# Varying a helical minibinder against RsfS

The surface this binder covers on RsfS, a ribosomal silencing factor from Actinomycetes, spans a sheet of strands, the neighboring loops and a helical stretch. Aliphatic and aromatic side chains lie there among charged ones.

Target sequence: MVASPESVQMAEIAVHAARDKLADDVVAIDVSEQLVITDVFVIASADNERQVSAILDEVEDKLREAGYKPVRREGTREGRWALVDYVELVVHIQHAEEREFYALERLWKDCPIIDIPEDAAS

The binder has 70 residues and meets this surface with two helices.

Starting sequence: SLTKKQKIEWLKANLARLIRIYELGGKYIRNVIEAGKSSDEEIAKLLEKFSNALDKIIELANDLIEAIRQ

Backbone model:
Amino acid sequence: MVASPESVQMAEIAVHAARDKLADDVVAIDVSEQLVITDVFVIASADNERQVSAILDEVEDKLREAGYKPVRREGTREGRWALVDYVELVVHIQHAEEREFYALERLWKDCPIIDIPEDAAS
Amino acid sequence: SLTKKQKIEWLKANLARLIRIYELGGKYIRNVIEAGKSSDEEIAKLLEKFSNALDKIIELANDLIEAIRQ
């Protein structure tokens, strides 16, 4: 089973938004073979707490423009990571020093990566 | 570098999120079974995913226990 076309579209929006805010190591993981409800995890890193917040805000803004509303937001008081949950898509932004991507990558190592090309816009 | 406290906080958050996803999956499967409109093979496929998700929860739970006790 693969992530639905709608879930992939949501992931594309999230990845592009994160790249526009200069997030590091942006990856989309197709978890649909492992999870009943969620199709895609998007994971990205930022260099500081302000950038973590800015990236997630941009992701939310772009998904809202496309008609998607999150069911939950989570984060630490210190702002070192944040996530937004759309059920079929979960977007996680973390401080690059935290290396949380490594831990998630280990759990989902058998899941395929969704290739999302960069926009050609200039 | 990641401190012990930060690693524990991260593991707690990820475990809680995965558990929530798992609960939603369980509710979905229950509804599918009760509706009586899906084949046995379709239900088995859903149950396989449910079992895989539980294995991930167990792995993450063990990581958290280890981090707390280290």
């Amino acid at each position: 089973m693969v992530a639905s076309p709608e879930s992939v579209q949501m992931a594309e929006i999230a990845v592009h938004a994160a790249r526009d805010k200069l997030a590091d190591d942006v990856v989309a993981i197709d978890v649909s073979e492992q999870l009943v409800i969620t199709d895609v995890f998007v994971i990205a890193s930022a260099d500081n707490e302000r950038q973590v917040s800015a990236i997630l805000d941009e992701v939310e803004d772009k998904l809202r423009e496309a008609g998607y509303k999150p069911v939950r937001r989570e984060g630490t008081r210190e702002g070192r990571w944040a996530l937004v949950d759309y059920v079929e898509l979960v977007v996680h932004i973390q401080h690059a020093e935290e290396r949380e991507f490594y831990a998630l990558e280990r759990l989902w190592k058998d899941c395929p990566i969704i290739d999302i090309p960069e926009d050609a816009a200039s | 570098s990641l401190t012990k406290k930060q690693k524990i906080e991260w593991l707690k958050a990820n475990l809680a999120r995965l558990i929530r996803i798992y609960e939603l999956g369980g509710k979905y499967i229950r509804n599918v079974i009760e509706a009586g409109k899906s084949s046995d093979e379709e239900i088995a496929k859903l149950l396989e995913k449910f079992s895989n998700a539980l294995d991930k929860i167990i792995e993450l739970a063990n990581d958290l226990i280890e981090a707390i006790r280290q």

All structures and binding outcomes here come from computation, not experiment. Each trial makes one substitution in the template, meaning the best design so far, and is judged against it.

## Trial 1: p.Phe50Gln

Binder Phe50, in helix 2, rests against target Val36. Replacing it with glutamine is predicted to improve binding, and the variant becomes the template. Gln50 keeps that contact, and binder Leu46 now reaches Val36 too, amid other gains and losses. A polar side chain may suit this spot if it is partly exposed.

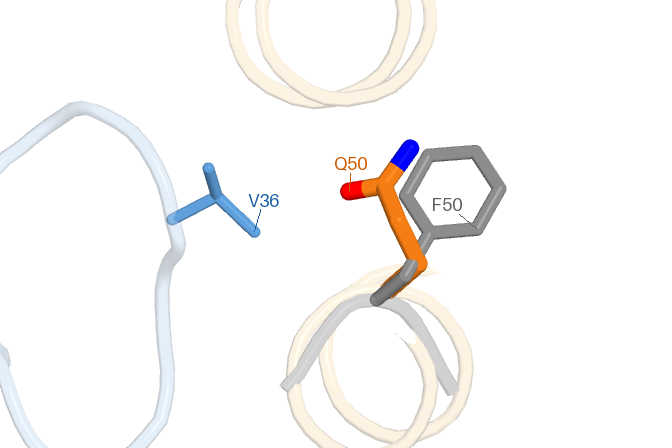
The p.Phe50Gln site beside target Val36, with the old side chain gray, the new one orange and the target in blue. Only one of the repeated predictions is pictured each time, with dashes for its possible hydrogen bonds; the text follows the consensus of the predictions, so the two can differ.

## Trial 2: p.Trp10Phe

In the template, Trp10 of helix 1 touches target Trp81. The calculation favors phenylalanine, which is carried forward. Phe10 retains Trp81 and adds target Gln94, Glu98, Phe101, Tyr102 and Leu104. The smaller ring probably fits where the bulky indole cannot.

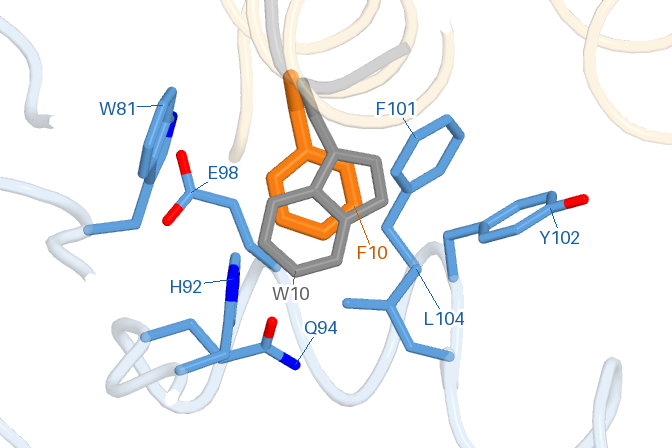
The p.Trp10Phe site among target Trp81, Gln94, Glu98, Phe101, Tyr102 and Leu104.

## Trial 3: p.Leu46Pro

Binder Leu46, in helix 2, leans on target Val36. Proline is predicted to impair binding, so leucine stays. Pro46 hardly reaches the valine and, lacking a backbone amide hydrogen, probably disturbs the helix as well.

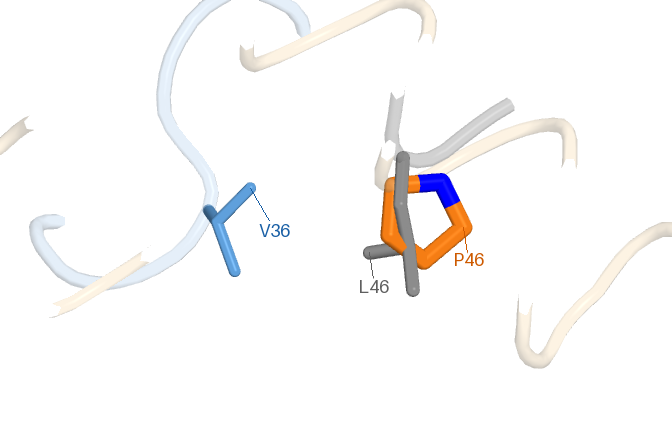
A close view of p.Leu46Pro with target Val36.

## Trial 4: p.Leu24Arg

Leu24, in binder helix 1, only grazes target Ile37. Arginine brings a predicted gain and joins the template. It lies against target Ile37 and Val87, hydrogen-bonds to Thr38 and forms a salt bridge with Asp85. Its long stem seems to cross the hydrophobic residues and deliver a charged tip to polar partners.

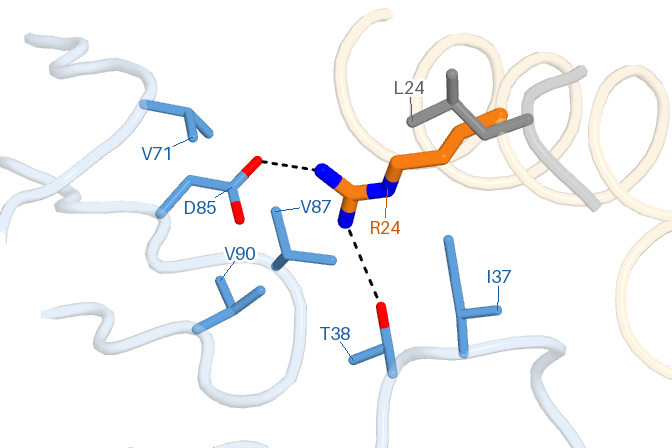
The p.Leu24Arg site with target Ile37, Thr38, Asp85 and Val87.

## Trial 5: p.Ala53Thr

Binder Ala53, in helix 2, lightly brushes target Gln34 and Leu35. Threonine is disfavored by the calculation and set aside. It hydrogen-bonds to the Gln34 backbone and contacts Leu35, but binder Phe10 loses target Trp81. The branched side chain may shift how the binder sits.

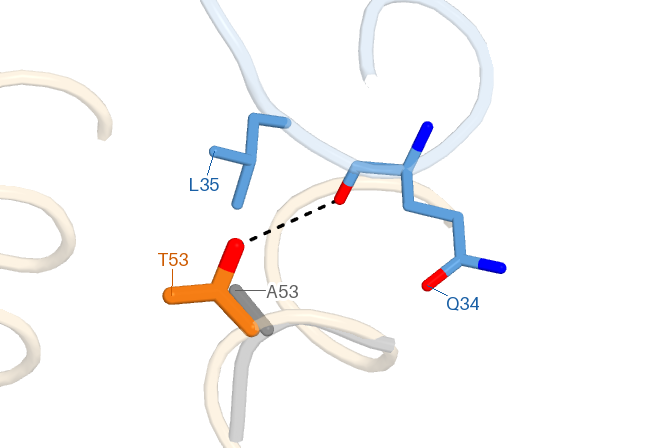
Target Gln34 and Leu35 beside p.Ala53Thr.

## Trial 6: p.Arg24Phe

Binder Arg24 links helix 1 to target Thr38 and Asp85 while touching Ile37 and Val87. Phenylalanine is predicted to diminish binding, and arginine remains. The ring only skims Ile37, and the missing polar bonds likely explain the loss.

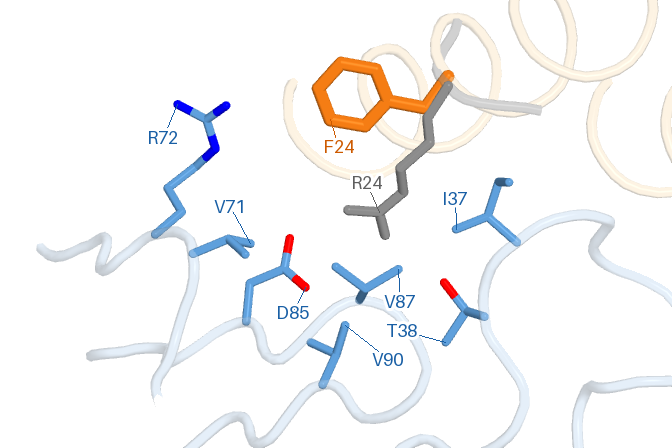
The p.Arg24Phe site with target Ile37, Thr38, Asp85 and Val87.

## Trial 7: p.Arg24Tyr

The same arginine, bonded to target Thr38 and Asp85, now becomes tyrosine. The result is a large predicted loss, leaving the template unchanged. Tyr24 contacts target Ile37 but replaces neither polar bond. Both aromatics apparently lack the needed charge, though the contacts do not explain why tyrosine costs more.

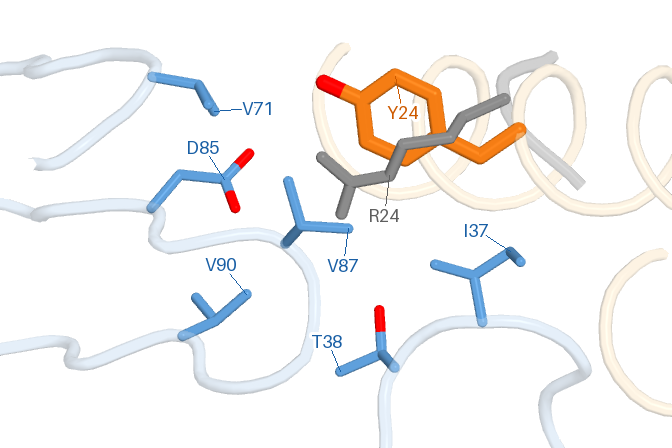
Target Ile37, Thr38, Asp85 and Val87 around p.Arg24Tyr.

## Trial 8: p.Lys7Arg

Lys7, early in binder helix 1, lies against target Phe101. Arginine is predicted to be damaging and is not kept. It forms a salt bridge with target Glu100, but Phe101 loses contact with binder positions 7 and 11, and other packing lapses too. The new charge pair probably cannot repay those losses.

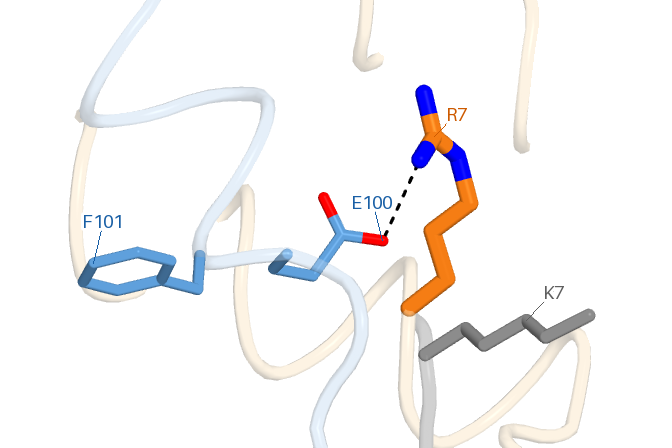
The p.Lys7Arg site with target Glu100 and Phe101.

## Trial 9: p.Gln50Met

In the current template, Gln50 of helix 2 makes only glancing contact with target Val36. The calculation disfavors methionine, so glutamine stays. Met50 does settle against the valine, yet like phenylalanine it ranks below glutamine, again suggesting a preference for polarity here.

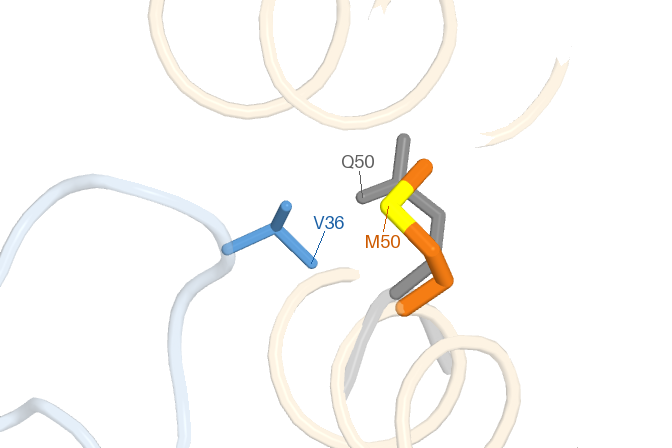
Target Val36 beside p.Gln50Met.

## Trial 10: p.Phe10Asp

Binder Phe10 nestles among target Trp81, Gln94, Glu98, Phe101, Tyr102 and Leu104. Aspartate is predicted to be tolerated, with little change, and the template keeps phenylalanine. Asp10 makes a salt bridge with target Arg80 and a hydrogen bond to Trp81. These may offset the lost packing, while both residues avoid tryptophan's bulk.

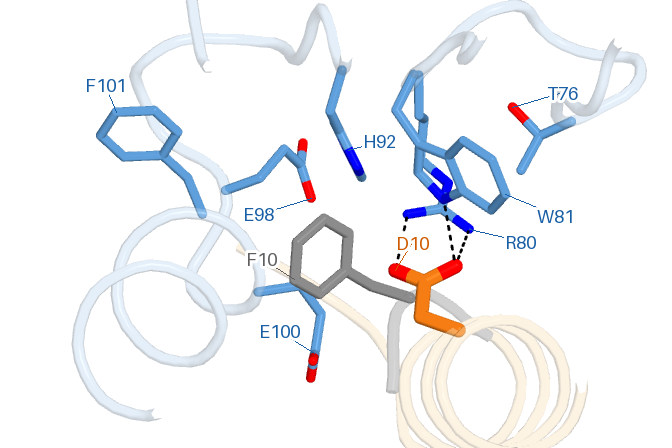
The p.Phe10Asp site with target Arg80, Trp81, Glu98 and Phe101.

## Trial 11: p.Asn14Arg

Asn14, in binder helix 1, touches target Leu104. Arginine gives a predicted loss and is dropped. It adds contact with target Trp81 and a hydrogen bond to His92. However, binder Arg24 loses its bond to target Thr38, and binder Arg17, while pairing with target Asp85, approaches the like-charged Arg72. These side effects may outweigh the additions.

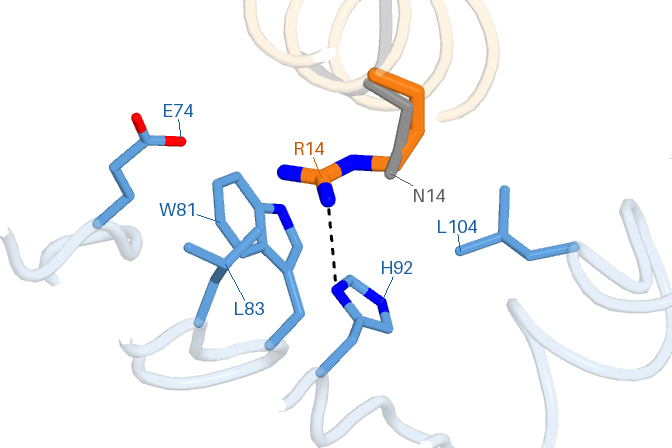
Target Trp81, His92 and Leu104 around p.Asn14Arg.

## Trial 12: p.Leu60Glu

Binder Leu60, in helix 2, sits against target Tyr102. Glutamate is predicted to impair binding, so leucine is retained. Glu60 still touches the tyrosine and hydrogen-bonds to it, but binder Asn14 and Asp63 lose packing contacts. Partly burying a charge may cost more than the bond returns.

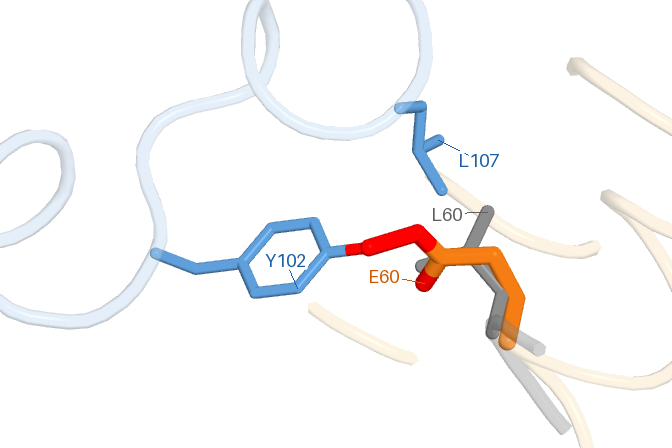
The p.Leu60Glu site with target Tyr102 and Leu107.

## Trial 13: p.Leu2Tyr

Leu2, in the binder's opening loop, contacts target Glu97, Glu98 and Phe101. Tyrosine is disfavored by the calculation and left out. It holds only Phe101, which binder Phe10 and Leu11 both lose. Leucine's shape may help organize this cluster.

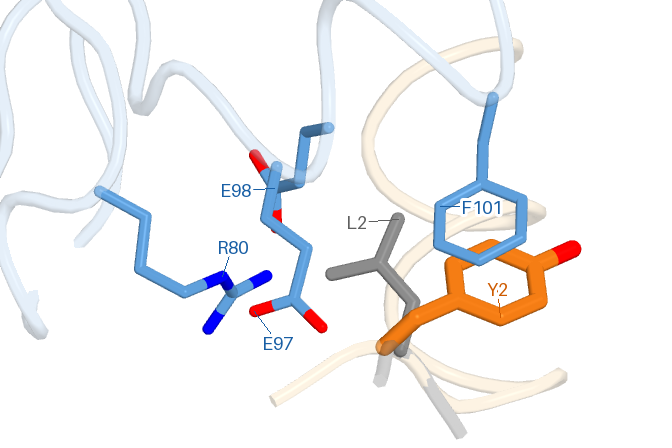
Target Glu97, Glu98 and Phe101 around p.Leu2Tyr.

## Trial 14: p.Arg17Asn

Arg17, in binder helix 1, forms a salt bridge with target Glu74 and touches Leu83. Asparagine is predicted to boost binding greatly and enters the template. Asn17 keeps only Leu83, while binder Glu9 reaches target Thr76 and binder Arg24 hydrogen-bonds to the backbone of target Val87. Removing a long, positive side chain near target Arg72 may let the helix settle better.

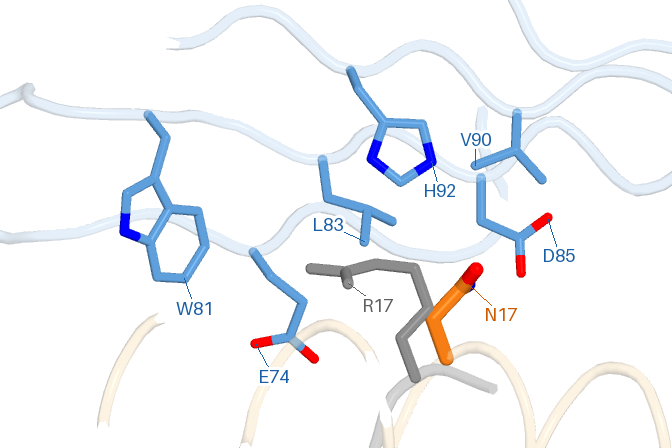
The p.Arg17Asn site with target Glu74, Leu83 and Asp85.

## Trial 15: p.Leu2Asn

Binder Leu2, still against target Glu97, Glu98 and Phe101, changes to asparagine. A large predicted loss follows, and leucine stays. Asn2 finds no lasting partner, and binder Phe10 loses target Glu98 and Phe101. A short polar residue seems unable to support the cluster.

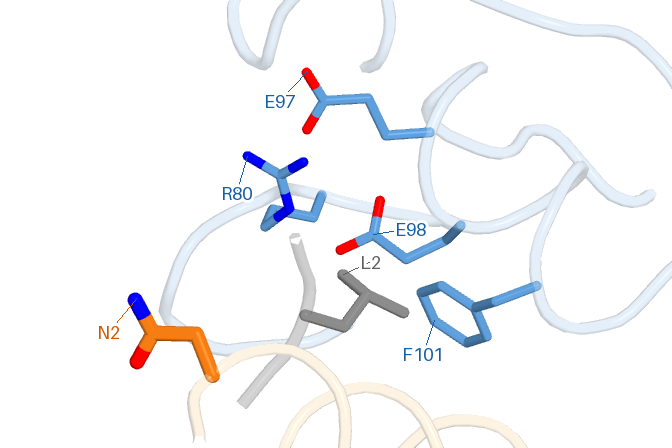
The p.Leu2Asn site with target Glu97, Glu98 and Phe101.

## Trial 16: p.Glu9Gln

Glu9, in binder helix 1, rests on target Thr76. Glutamine leaves predicted binding about the same and is not adopted. It makes the same contact, suggesting that the charge matters little.

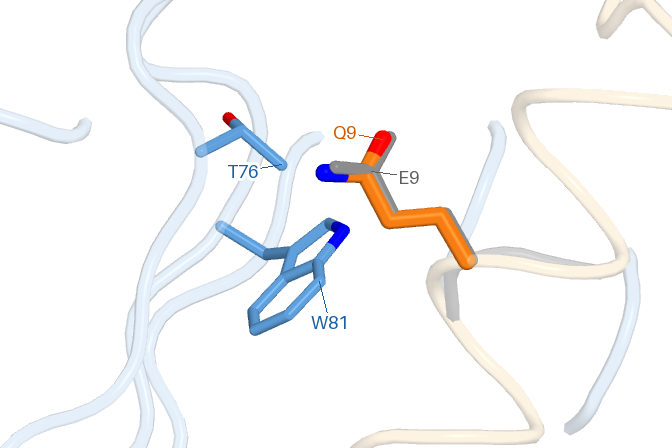
Target Thr76 and Trp81 beside p.Glu9Gln.

## Trial 17: p.Asn17Leu

Binder Asn17 touches target Leu83 on the sheet. Leucine is predicted to be roughly neutral, so asparagine remains. Leu17 adds target Phe41 and Val90 without evident benefit. The earlier gain here therefore probably owes more to removing arginine than to asparagine itself.

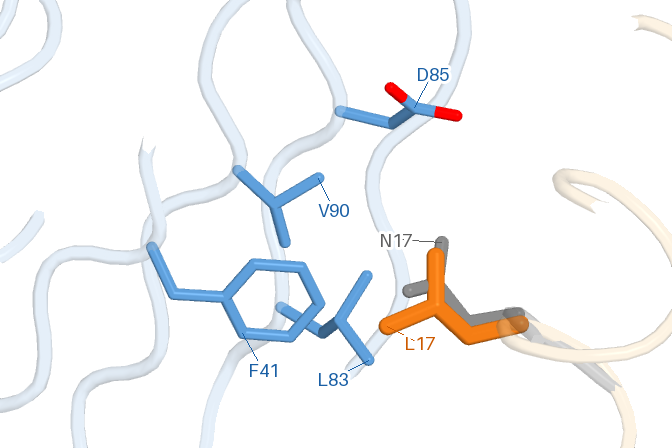
The p.Asn17Leu site with target Phe41, Leu83 and Val90.

## The top-ranked design

The best variant combines p.Trp10Phe/p.Arg17Asn/p.Leu24Arg/p.Phe50Gln. It is predicted to bind far better than the start, and its interface is modelled with confidence.

Final sequence: SLTKKQKIEFLKANLANLIRIYERGGKYIRNVIEAGKSSDEEIAKLLEKQSNALDKIIELANDLIEAIRQ

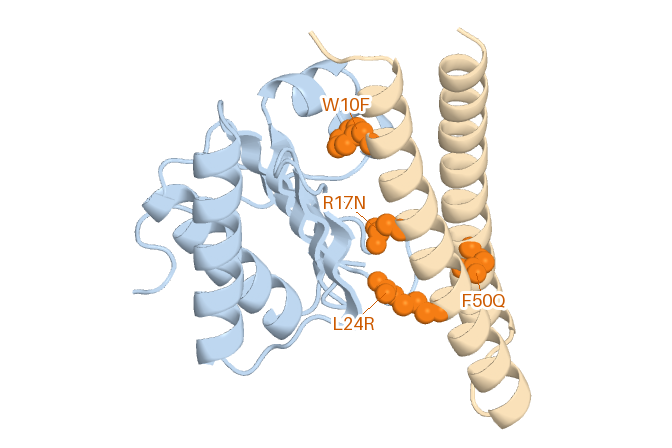
The whole final complex, with the target pale blue, the binder pale orange and side chains that differ from the start as orange spheres.

## What RsfS wants from a binder

Around target Phe101 and Tyr102, the predictions favor a hydrophobic cluster of binder Leu2, Phe10, Leu11 and Leu60, flanked by Lys7. Aspartate is a comparable alternative at position 10, using different contacts. Over the sheet, they favor arginine at binder position 24 to meet target Thr38 and Asp85, and a modest, uncharged residue at 17. Beside the target loop holding Val36, they prefer binder Leu46, polar Gln50 and small Ala53.

Binder Leu18, Ile21 and Tyr28 add packing, Lys49 and Lys56 bond to the target backbone, and Glu59 and Asp63 pair with target Arg106, although no trial tests these positions.

On the binder, the calculations argue against tyrosine or asparagine at 2, tryptophan at 10, aromatics at 24, proline at 46, phenylalanine or methionine at 50, threonine at 53, glutamate at 60, and arginine at 7, 14 or 17. An added hydrogen bond or salt bridge is often a poor trade in these predictions when it loosens contacts elsewhere.